Designing an antibody against the molybdopterin synthase sulfur carrier subunit

The starting design is an antibody Fv that sits across strands and loops of the bacterial molybdopterin synthase sulfur carrier subunit. All structures here are predicted, and every binding outcome is computed from them rather than measured.

Target sequence: MIKISLLFFGIATDLVGNSSLTITIPSNTSVQELRQLLTTKFPNLKQITSYAVAVNEEYASKETILTANDTVAIIPPVSGG

Starting design: VH: EVQLVESGAEVKKPGSSVKVSCKASGYGGLIYFIHWVRQAPGQGLEWMGGIIPIFGSAYYAQKFQGRVTITADESTSTAYMELSSLRSEDTAVYYCARLRFYPGISLDVWGQGTTVTVSS VL: QSALTQPASVSGSLGQSVTISCTGTSSDVRNLEYVSWYQQHPGKAPNLMIYETTRASGVSNRFSGSKSGNTASLTISGLQAEDEADYYCSSIINNSYVVFGGGTKLTVL

A model of the two together, with the target as the first chain:
């Protein structure tokens, strides 16, 4: 198990109810698996189907593997206001 | 490392617009969350807004809503800030700064500032 | 005017310590999320000194940051002449909105 930090931007903050969270996930979790986990934990995230994921300042692909203490940004396409 | 280089000084008349550019260099492929902060002569720092380039998602301080437009061209690593309907009180130095979220959230790299003078 | 209140000025003698406070005064900033401190010398861009309680790369260990409740503090020990500058705190709301304090002029006596 590893710990990661999640940062939510724009509407994602409202859908999750927090701007940041620390969560514990299995070692070798991919970004694709993280997206599935987030949808399960925060069902309202289904309202944004095309958010970007960035890991430690770099945009990630679905195959990107998360490591301990990664900072993961959830970036929706809609401007906040 | 990462550097932000802003466009040159501008002298503008009241009622006109100004567009300042901010080019990031030093890293290819990095995320550039670019924020704009201005400072009038003898005054403090005033946040104007920011942008997340991948979707062009811009957000603005309420004071500037409707007068400021922040855009970005990810292919050239350049952000832009356009302020319209200029008044004398818009005379200031305009900074761009990078917002990092790792290892912690901060404005860690600043441009050199662009002086905009609004005078009749 | 600013939702983050700083004293307008502070002073200290060479070799002594000073502390600059930054207090959240509105509901949006009372929990002081992601506080940062910036140093600005005349005619120069601001320079990041502290984010949360961590020193930015290359910043002297004479600079330290702390937070308690709705107040963050920057402490500068062993004051040197080059520490004379303006200091700004900031807080970041919802990872997108930045608030700056009004700034503090530090005079080294």
């Amino acid at each position: 198990m590893i710990k990661i930090s999640l940062l939510f931007f724009g509407i994602a903050t409202d859908l999750v109810g927090n701007s940041s969270l620390t969560i514990t996930i299995p070692s070798n979790t991919s970004v694709q698996e993280l997206r599935q986990l987030l949808t399960t934990k925060f069902p309202n995230l289904k309202q944004i189907t095309s958010y970007a994921v960035a890991v430690n300042e770099e945009y990630a692909s679905k195959e990107t593997i998360l490591t301990a203490n990664d900072t993961v940004a959830i970036i929706p396409p809609v401007s906040g206001g | 490392e990462v550097q932000l280089v802003e466009s040159g000084a501008e002298v503008k008349k009241p009622g006109s617009s100004v567009k300042v550019s901010c080019k990031a260099s030093g890293y290819g492929g990095l995320i550039y969350f670019i924020h704009w902060v201005r400072q009038a002569p003898g005054q403090g720092l005033e946040w104007m807004g920011g942008i997340i380039p991948i979707f062009g998602s811009a957000y603005y301080a309420q004071k500037f809503q409707g007068r400021v437009t922040i855009t970005a061209d990810e292919s050239t690593s350049t952000a832009y800030m356009e302020l319209s309907s200029l008044r004398s009180e818009d005379t200031a130095v305009y900074y761009c700064a990078r917002l990092r979220f790792y290892p912690g959230i901060s404005l860690d790299v600043w441009g050199q500032g662009t002086t905009v003078t609004v005078s009749s | 005017q600013s939702a983050l209140t700083q004293p307008a000025s502070v002073s200290g003698s060479l070799g002594q310590s000073v502390t600059i406070s930054c207090t959240g005064t509105s509901s949006d900033v009372r929990n002081l999320e992601y506080v940062s401190w910036y140093q600005q010398h005349p005619g120069k861009a601001p320079n990041l000194m502290i984010y949360e309680t961590t020193r930015a790369s290359g910043v002297s260990n004479r600079f330290s940051g702390s937070k308690s409740g709705n107040t963050a503090s920057l402490t500068i020990s062993g004051l040197q002449a080059e520490d004379e500058a303006d200091y700004y705190c900031s807080s970041i709301i919802n990872n997108s909105y930045v608030v700056f304090g009004g700034g503090t002029k530090l005079t080294v006596l």

Binder residues carry H: for the heavy chain or L: for the light, and target residues have no prefix. Numbering runs sequentially along each chain.

CDR-H3 lies over L7, A54, E57 and their neighbours, while CDR-H2 covers I75, P76 and P77. CDR-H1 reaches F9 and the stretch around E57, and the light chain hydrogen-bonds to F8, S19 and S20. Each trial alters the parent sequence, the best design so far.

1. H:S57K replaces a CDR-H2 serine that hydrogen-bonds to the P77 backbone. Which way does predicted affinity move? Result: Downward. The variant cannot be placed reliably, but a charge may be unwelcome beside this largely nonpolar loop.

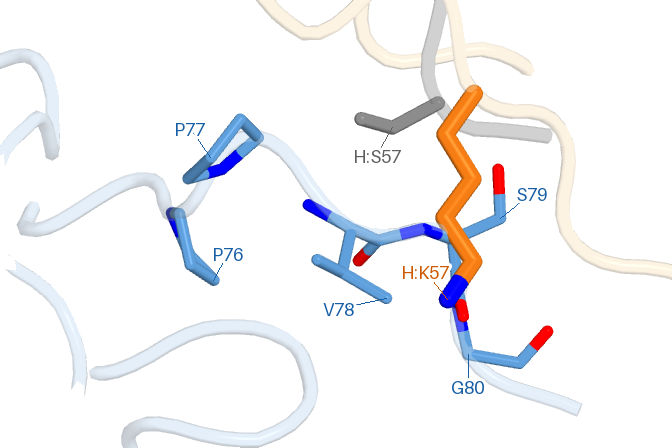
H:S57K is overlaid on the parent's pose near P76 to G80, with the old side chain gray, the new one orange and target residues blue. In every panel, a dashed line is a polar contact in that particular model; the discussion ignores those that don't recur across predictions.

2. H:R100Y replaces a CDR-H3 arginine resting on E57, and L:E33I a CDR-L1 glutamate grazing S19. Does the pair improve, impair or maintain binding? Result: Likely impairs it greatly. No dependable pose emerges. Losing positive charge beside acidic E57 could hurt, though either swap may be responsible.

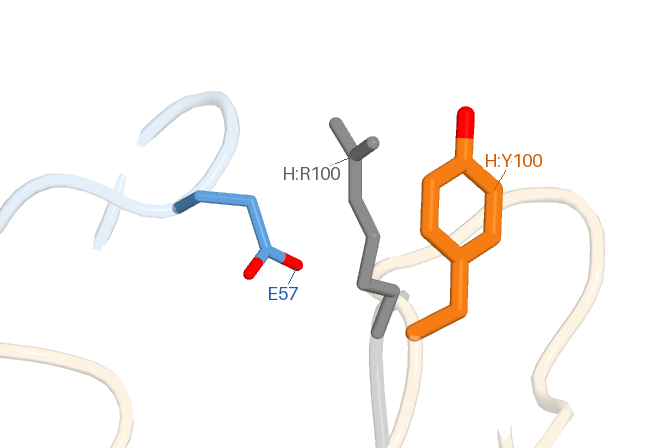
H:R100Y is overlaid on the parent's pose beside E57.

3. H:I52M and H:F55I alter CDR-H2, where the isoleucine touches I75 and the phenylalanine covers A52, I75, P76 and P77. How would you characterise the impact on the bound state? Result: It is predicted to be destabilised. The new arrangement is uncertain, but this hydrophobic patch may need the original shapes.

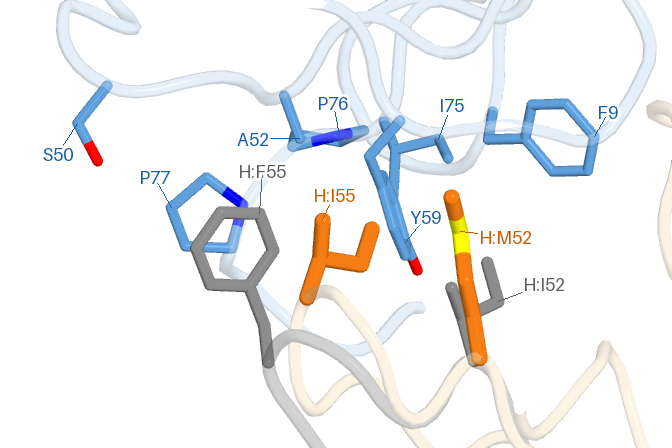
H:I52M and H:F55I are overlaid on the parent's pose near A52, I75, P76 and P77.

4. L:Y34K replaces a CDR-L1 tyrosine hydrogen-bonded to S20, and L:S96T a CDR-L3 serine brushing F9 and G10. What does this do to the interaction? Result: It tightens the modelled interaction greatly, and both swaps are kept. The lysine only skims L7 and S20, while the threonine hydrogen-bonds to the G10 backbone. That bond may help, but neither swap is tested alone.

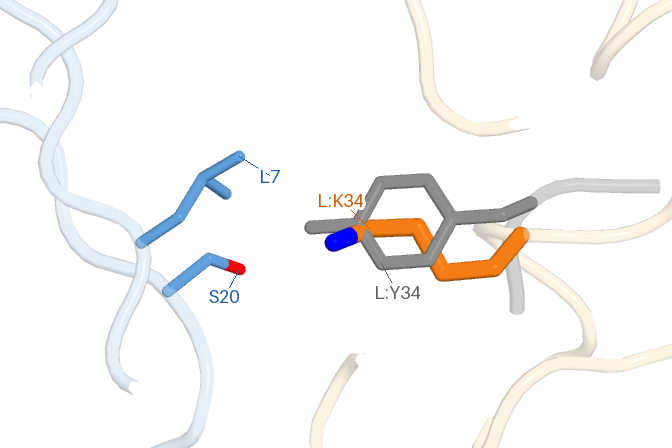
L:Y34K is shown with L7 and S20.

5. L:N95F and L:Y97N alter CDR-L3. The old asparagine touches L7 and F9 and hydrogen-bonds to the F8 and S19 backbones, while the tyrosine has no lasting contact. Stronger binder, weaker binder or no change? Result: A much weaker predicted binder. The phenylalanine retains only F9, and L:N97 stays unengaged. L:E33 gains a hydrogen bond to S19, apparently too little to offset those lost.

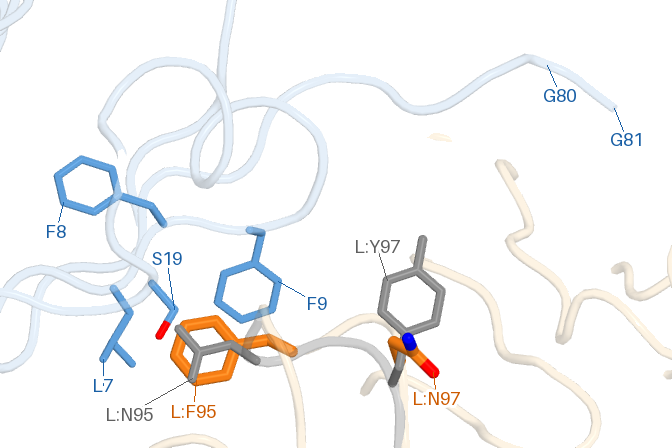
L:N95F and L:Y97N are shown with L7, F8, F9 and S19.

6. H:F101N replaces a CDR-H3 residue nestled against L7, A54, E57, T71 and A73, its backbone hydrogen-bonded to E57. L:Y97L replaces the unengaged tyrosine. Where does predicted affinity go? Result: Sharply downward. The asparagine touches only L7 and F9, the leucine finds no steady partner, and CDR-H1 contacts rearrange. A small polar group probably fills this mostly hydrophobic site poorly.

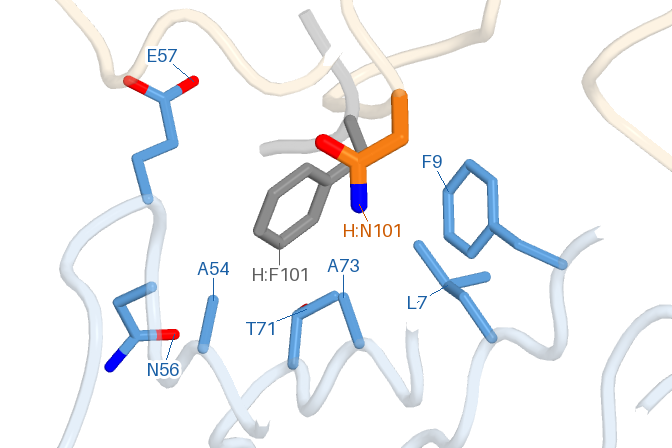
H:F101N is shown with L7, F9, A54, E57 and A73.

7. L:N95F now comes alone, removing the amide bonded to the F8 and S19 backbones. Is binding improved, impaired or maintained? Result: Likely impaired, and severely. The pose is unresolved, but this swap suffices for a large loss, presumably because a phenyl ring cannot supply those hydrogen bonds.

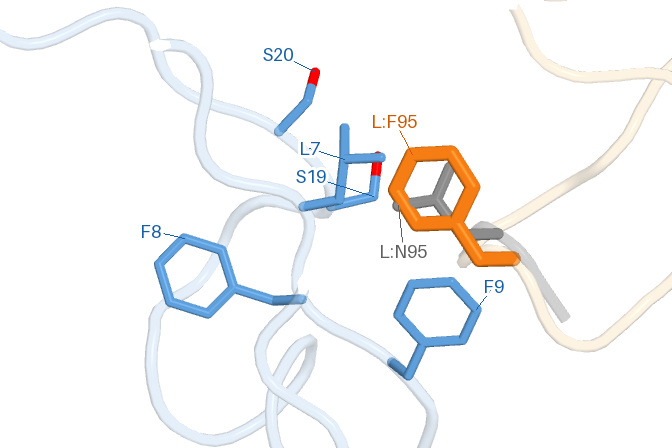
L:N95F is shown with F8, F9, S19 and S20.

8. H:F101L replaces the ring lying on L7, A54 and A73, and L:N95H the amide holding F8 and S19. How does the bound state fare? Result: It is strongly destabilised in the prediction. No trustworthy pose results. Leucine may cover too little surface, and histidine may misplace the hydrogen bonds.

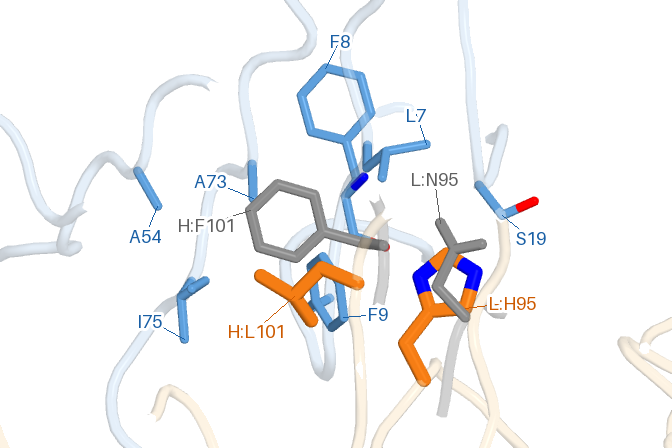
H:F101L and L:N95H are shown with L7, F8, S19, A54 and A73.

9. H:S57K changes a serine now just brushing P76 to S79, and H:F101L again removes the ring from the patch around A54. What happens to the interaction? Result: It is expected to loosen greatly. The new contacts are unknown. The lysine already hurts in trial 1, so leucine's share is unclear.

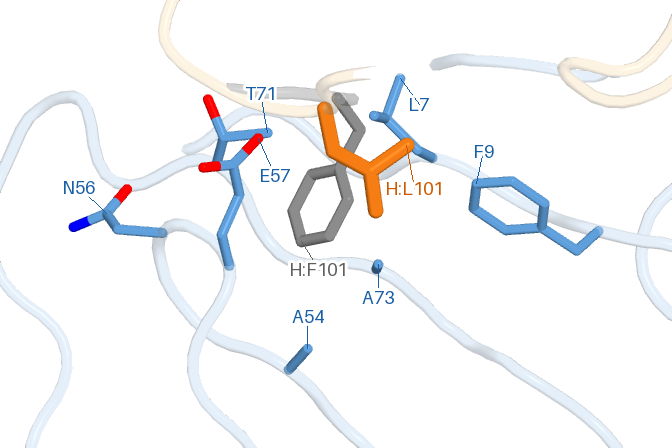
H:F101L is shown with L7, A54, E57, T71 and A73.

10. H:S57Y and H:F101K replace the same serine near P77 and the same ring on A54. Which bin fits: stronger, weaker or unchanged? Result: A far weaker predicted binder. With no settled pose, one plausible explanation is the cost of burying lysine's charge against hydrophobic residues.

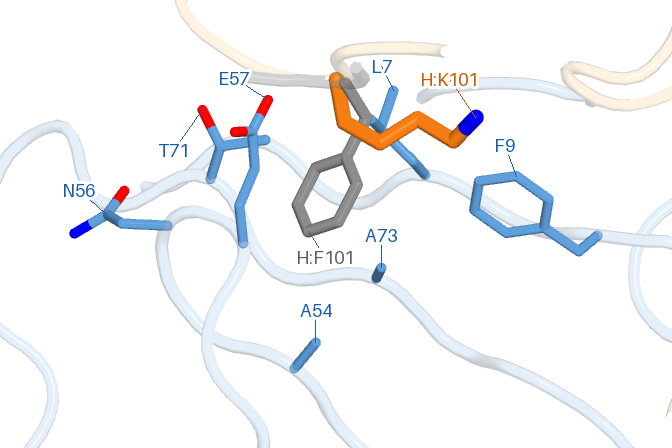
H:F101K is shown with L7, F9, A54, E57 and A73.

11. H:G29R replaces a CDR-H1 glycine with no regular contact. H:Y102K replaces a CDR-H3 tyrosine that lies on N56, E57 and T71 and bonds to E57 through its backbone. Which direction does predicted affinity take? Result: Sharply upward, and both swaps join the parent sequence. The arginine forms a salt bridge with E58. The lysine keeps the old contacts and adds hydrogen bonds to N56 and the N69 backbone. Elsewhere, L:E33 bonds to S19, and L:N94 to G10 and D14. Positive charge plausibly suits this acidic region, though the credit cannot be divided.

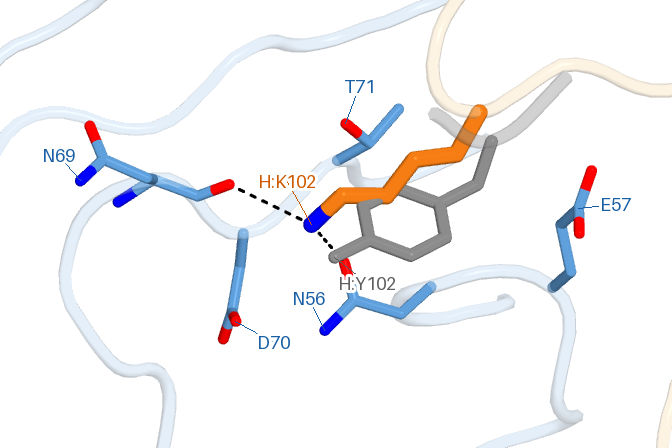
H:Y102K is shown with N56, E57, N69, D70 and T71.

12. H:S57F replaces the serine, which now rests on V78. Would you expect improved, impaired or maintained binding? Result: Likely maintained, and the swap is not kept. The ring settles on P77, while H:R100 loses touch with E57. There seems to be room for bulk here, but no net reward.

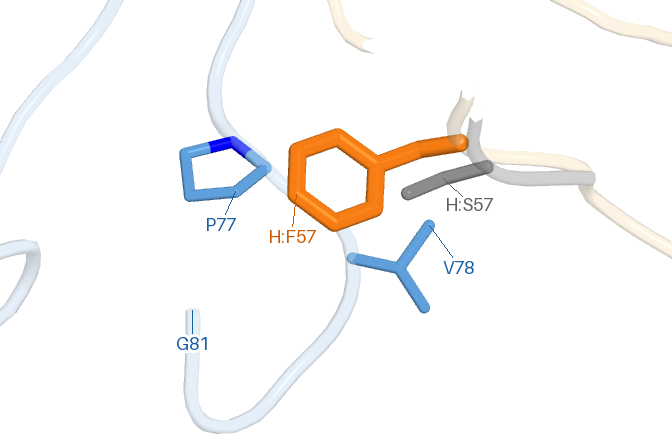
H:S57F is shown with P77, V78 and G81.

13. H:Y32L replaces a CDR-H1 tyrosine that has no persistent contact. What is the impact on the bound state? Result: It is predicted to be stabilised, and the swap is carried forward. The leucine lies against E57 and Y59, and H:F101 reaches N56, although H:R29 loses its salt bridge and H:L30 leaves E57. The smaller side chain may let the loop seat better.

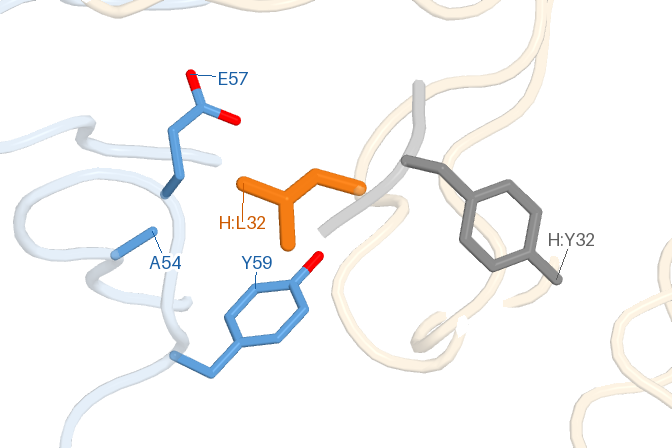
H:Y32L is shown with A54, E57 and Y59.

14. H:R100K changes the arginine against E57, and L:I92V a CDR-L3 residue with no steady target partner. What do they do to the interaction? Result: Nothing notable; the modelled interaction holds, and the parent sequence stays. The lysine still meets E57, the valine remains unengaged, and the salt bridge from H:R29 to E58 returns without evident benefit.

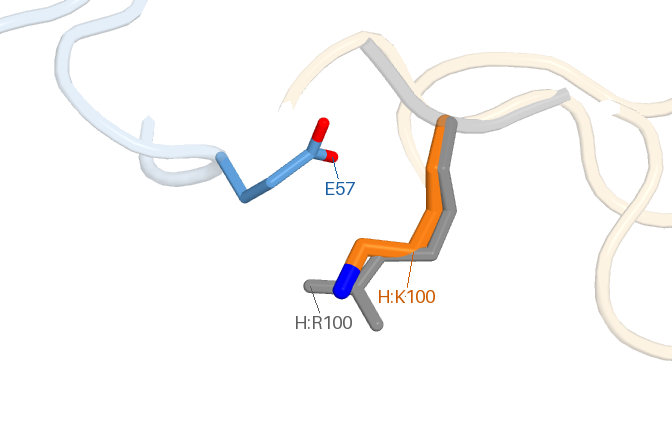
H:R100K is shown beside E57.

15. H:R100K alone replaces that arginine on E57. Stronger binder, weaker binder or no change? Result: No predicted change, so the arginine stays. Lysine makes the same contact, suggesting that either long, positive side chain serves.

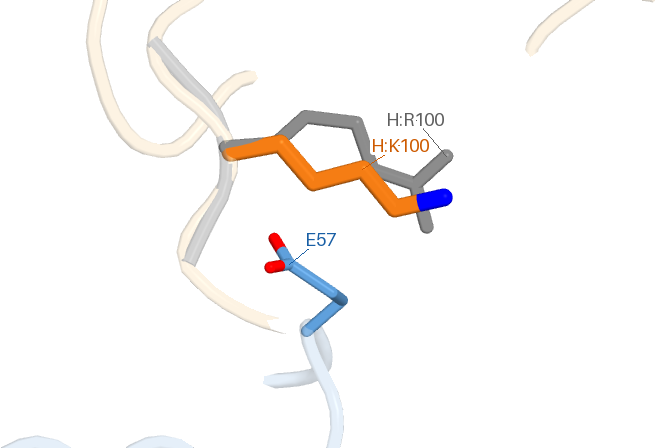
The single swap H:R100K is shown with E57.

16. L:E33L and L:T96P replace residues hydrogen-bonded to S19 and the G10 backbone, respectively. Which way does computed affinity shift? Result: Steeply downward. Both bonds vanish, as does the backbone pairing of L:N94 with G10. The proline touches F9, the leucine has no stable contact, and heavy-chain contacts shift. Proline, rigid and lacking a backbone NH, may distort CDR-L3, though the leucine could also contribute.

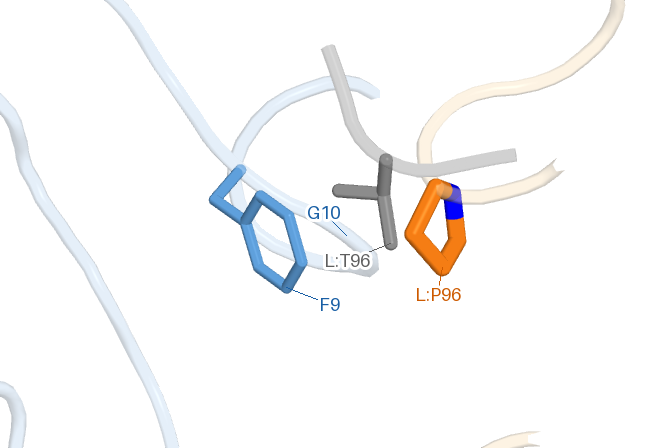
L:T96P is shown with F9 and G10.

17. H:L30T changes a currently unengaged CDR-H1 leucine, and H:R100K the arginine touching E57. Do they improve, impair or maintain binding? Result: They likely maintain it, and neither is kept. The threonine touches E57, the lysine forms a salt bridge with it, and H:I31 pairs with its backbone. H:R29 also regains E58. However, H:L32 leaves E57 and Y59 and H:F101 leaves A54, so gains and losses may cancel.

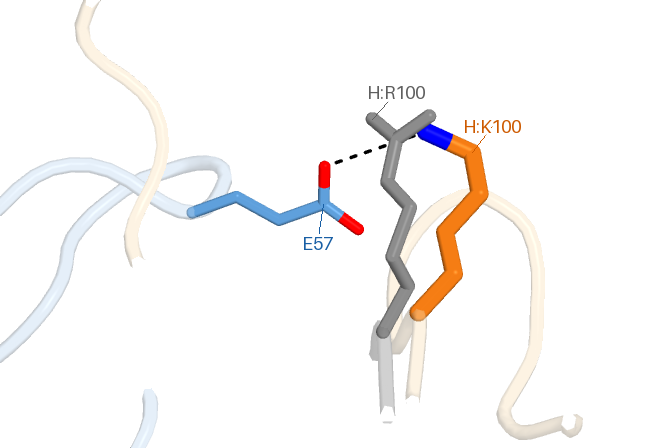
H:R100K is drawn next to E57.

18. L:N94S shortens a CDR-L3 asparagine that lies on G10 and T13 and hydrogen-bonds to D14 and the G10 backbone. How is the bound state affected? Result: It is predicted to be destabilised. Serine preserves the packing and backbone pairing, and H:L30 picks up Y59. The side-chain bonds to G10 and D14 disappear, which probably explains the decline.

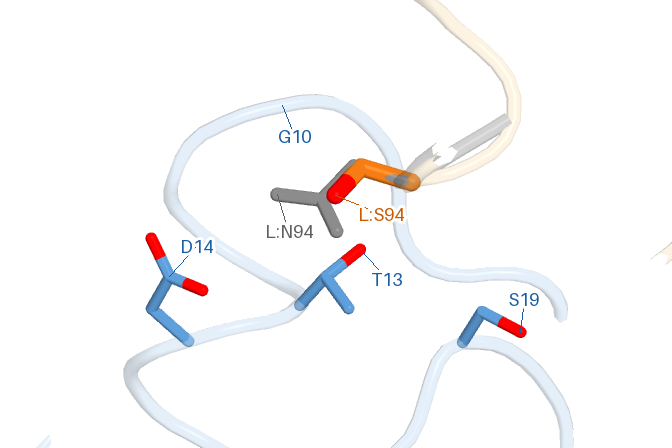
L:N94S is shown with G10, T13, D14 and S19.

The best design comes from trial 13 and carries H:G29R, H:Y32L, H:Y102K, L:Y34K and L:S96T. It is predicted to bind far better than the start, with a confidently modelled interface.

Final design: VH: EVQLVESGAEVKKPGSSVKVSCKASGYGRLILFIHWVRQAPGQGLEWMGGIIPIFGSAYYAQKFQGRVTITADESTSTAYMELSSLRSEDTAVYYCARLRFKPGISLDVWGQGTTVTVSS VL: QSALTQPASVSGSLGQSVTISCTGTSSDVRNLEKVSWYQQHPGKAPNLMIYETTRASGVSNRFSGSKSGNTASLTISGLQAEDEADYYCSSIINNTYVVFGGGTKLTVL

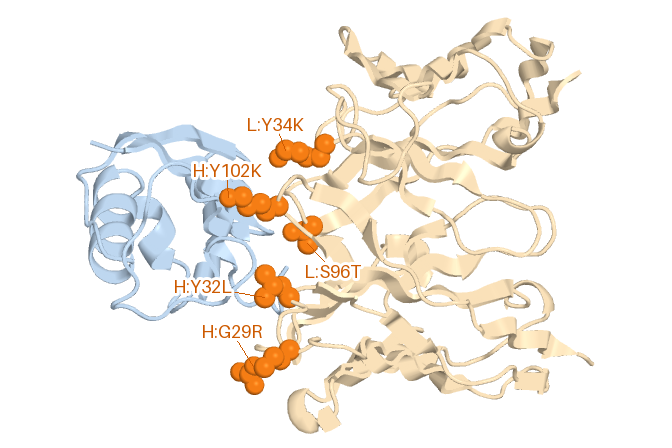
The final complex shows the target in pale blue and the binder in pale orange, with side chains that differ from the start as orange spheres.

The predictions favor a hydrophobic centre, with H:F101 on the patch around L7, A54 and A73, and H:F33, H:I52 and H:F55 around I75. Beside it, leucine at H:32 does better than tyrosine. Near the acidic E57 and E58, they favor positive charge: arginine or lysine at H:100, and H:K102 together with H:R29, although the latter's salt bridge is absent from the final model.

On the light chain, they favor short hydrogen-bonding side chains facing the target's backbone: asparagines at L:94 and L:95, and threonine at L:96, whose benefit is seen only alongside L:K34. They argue against lysine at H:57, phenylalanine at L:95 and serine at L:94. On the evidence of paired swaps only, they also discourage replacing H:F101, reshaping H:I52 and H:F55, or placing tyrosine at H:100, a hydrophobic residue at L:33 or proline at L:96.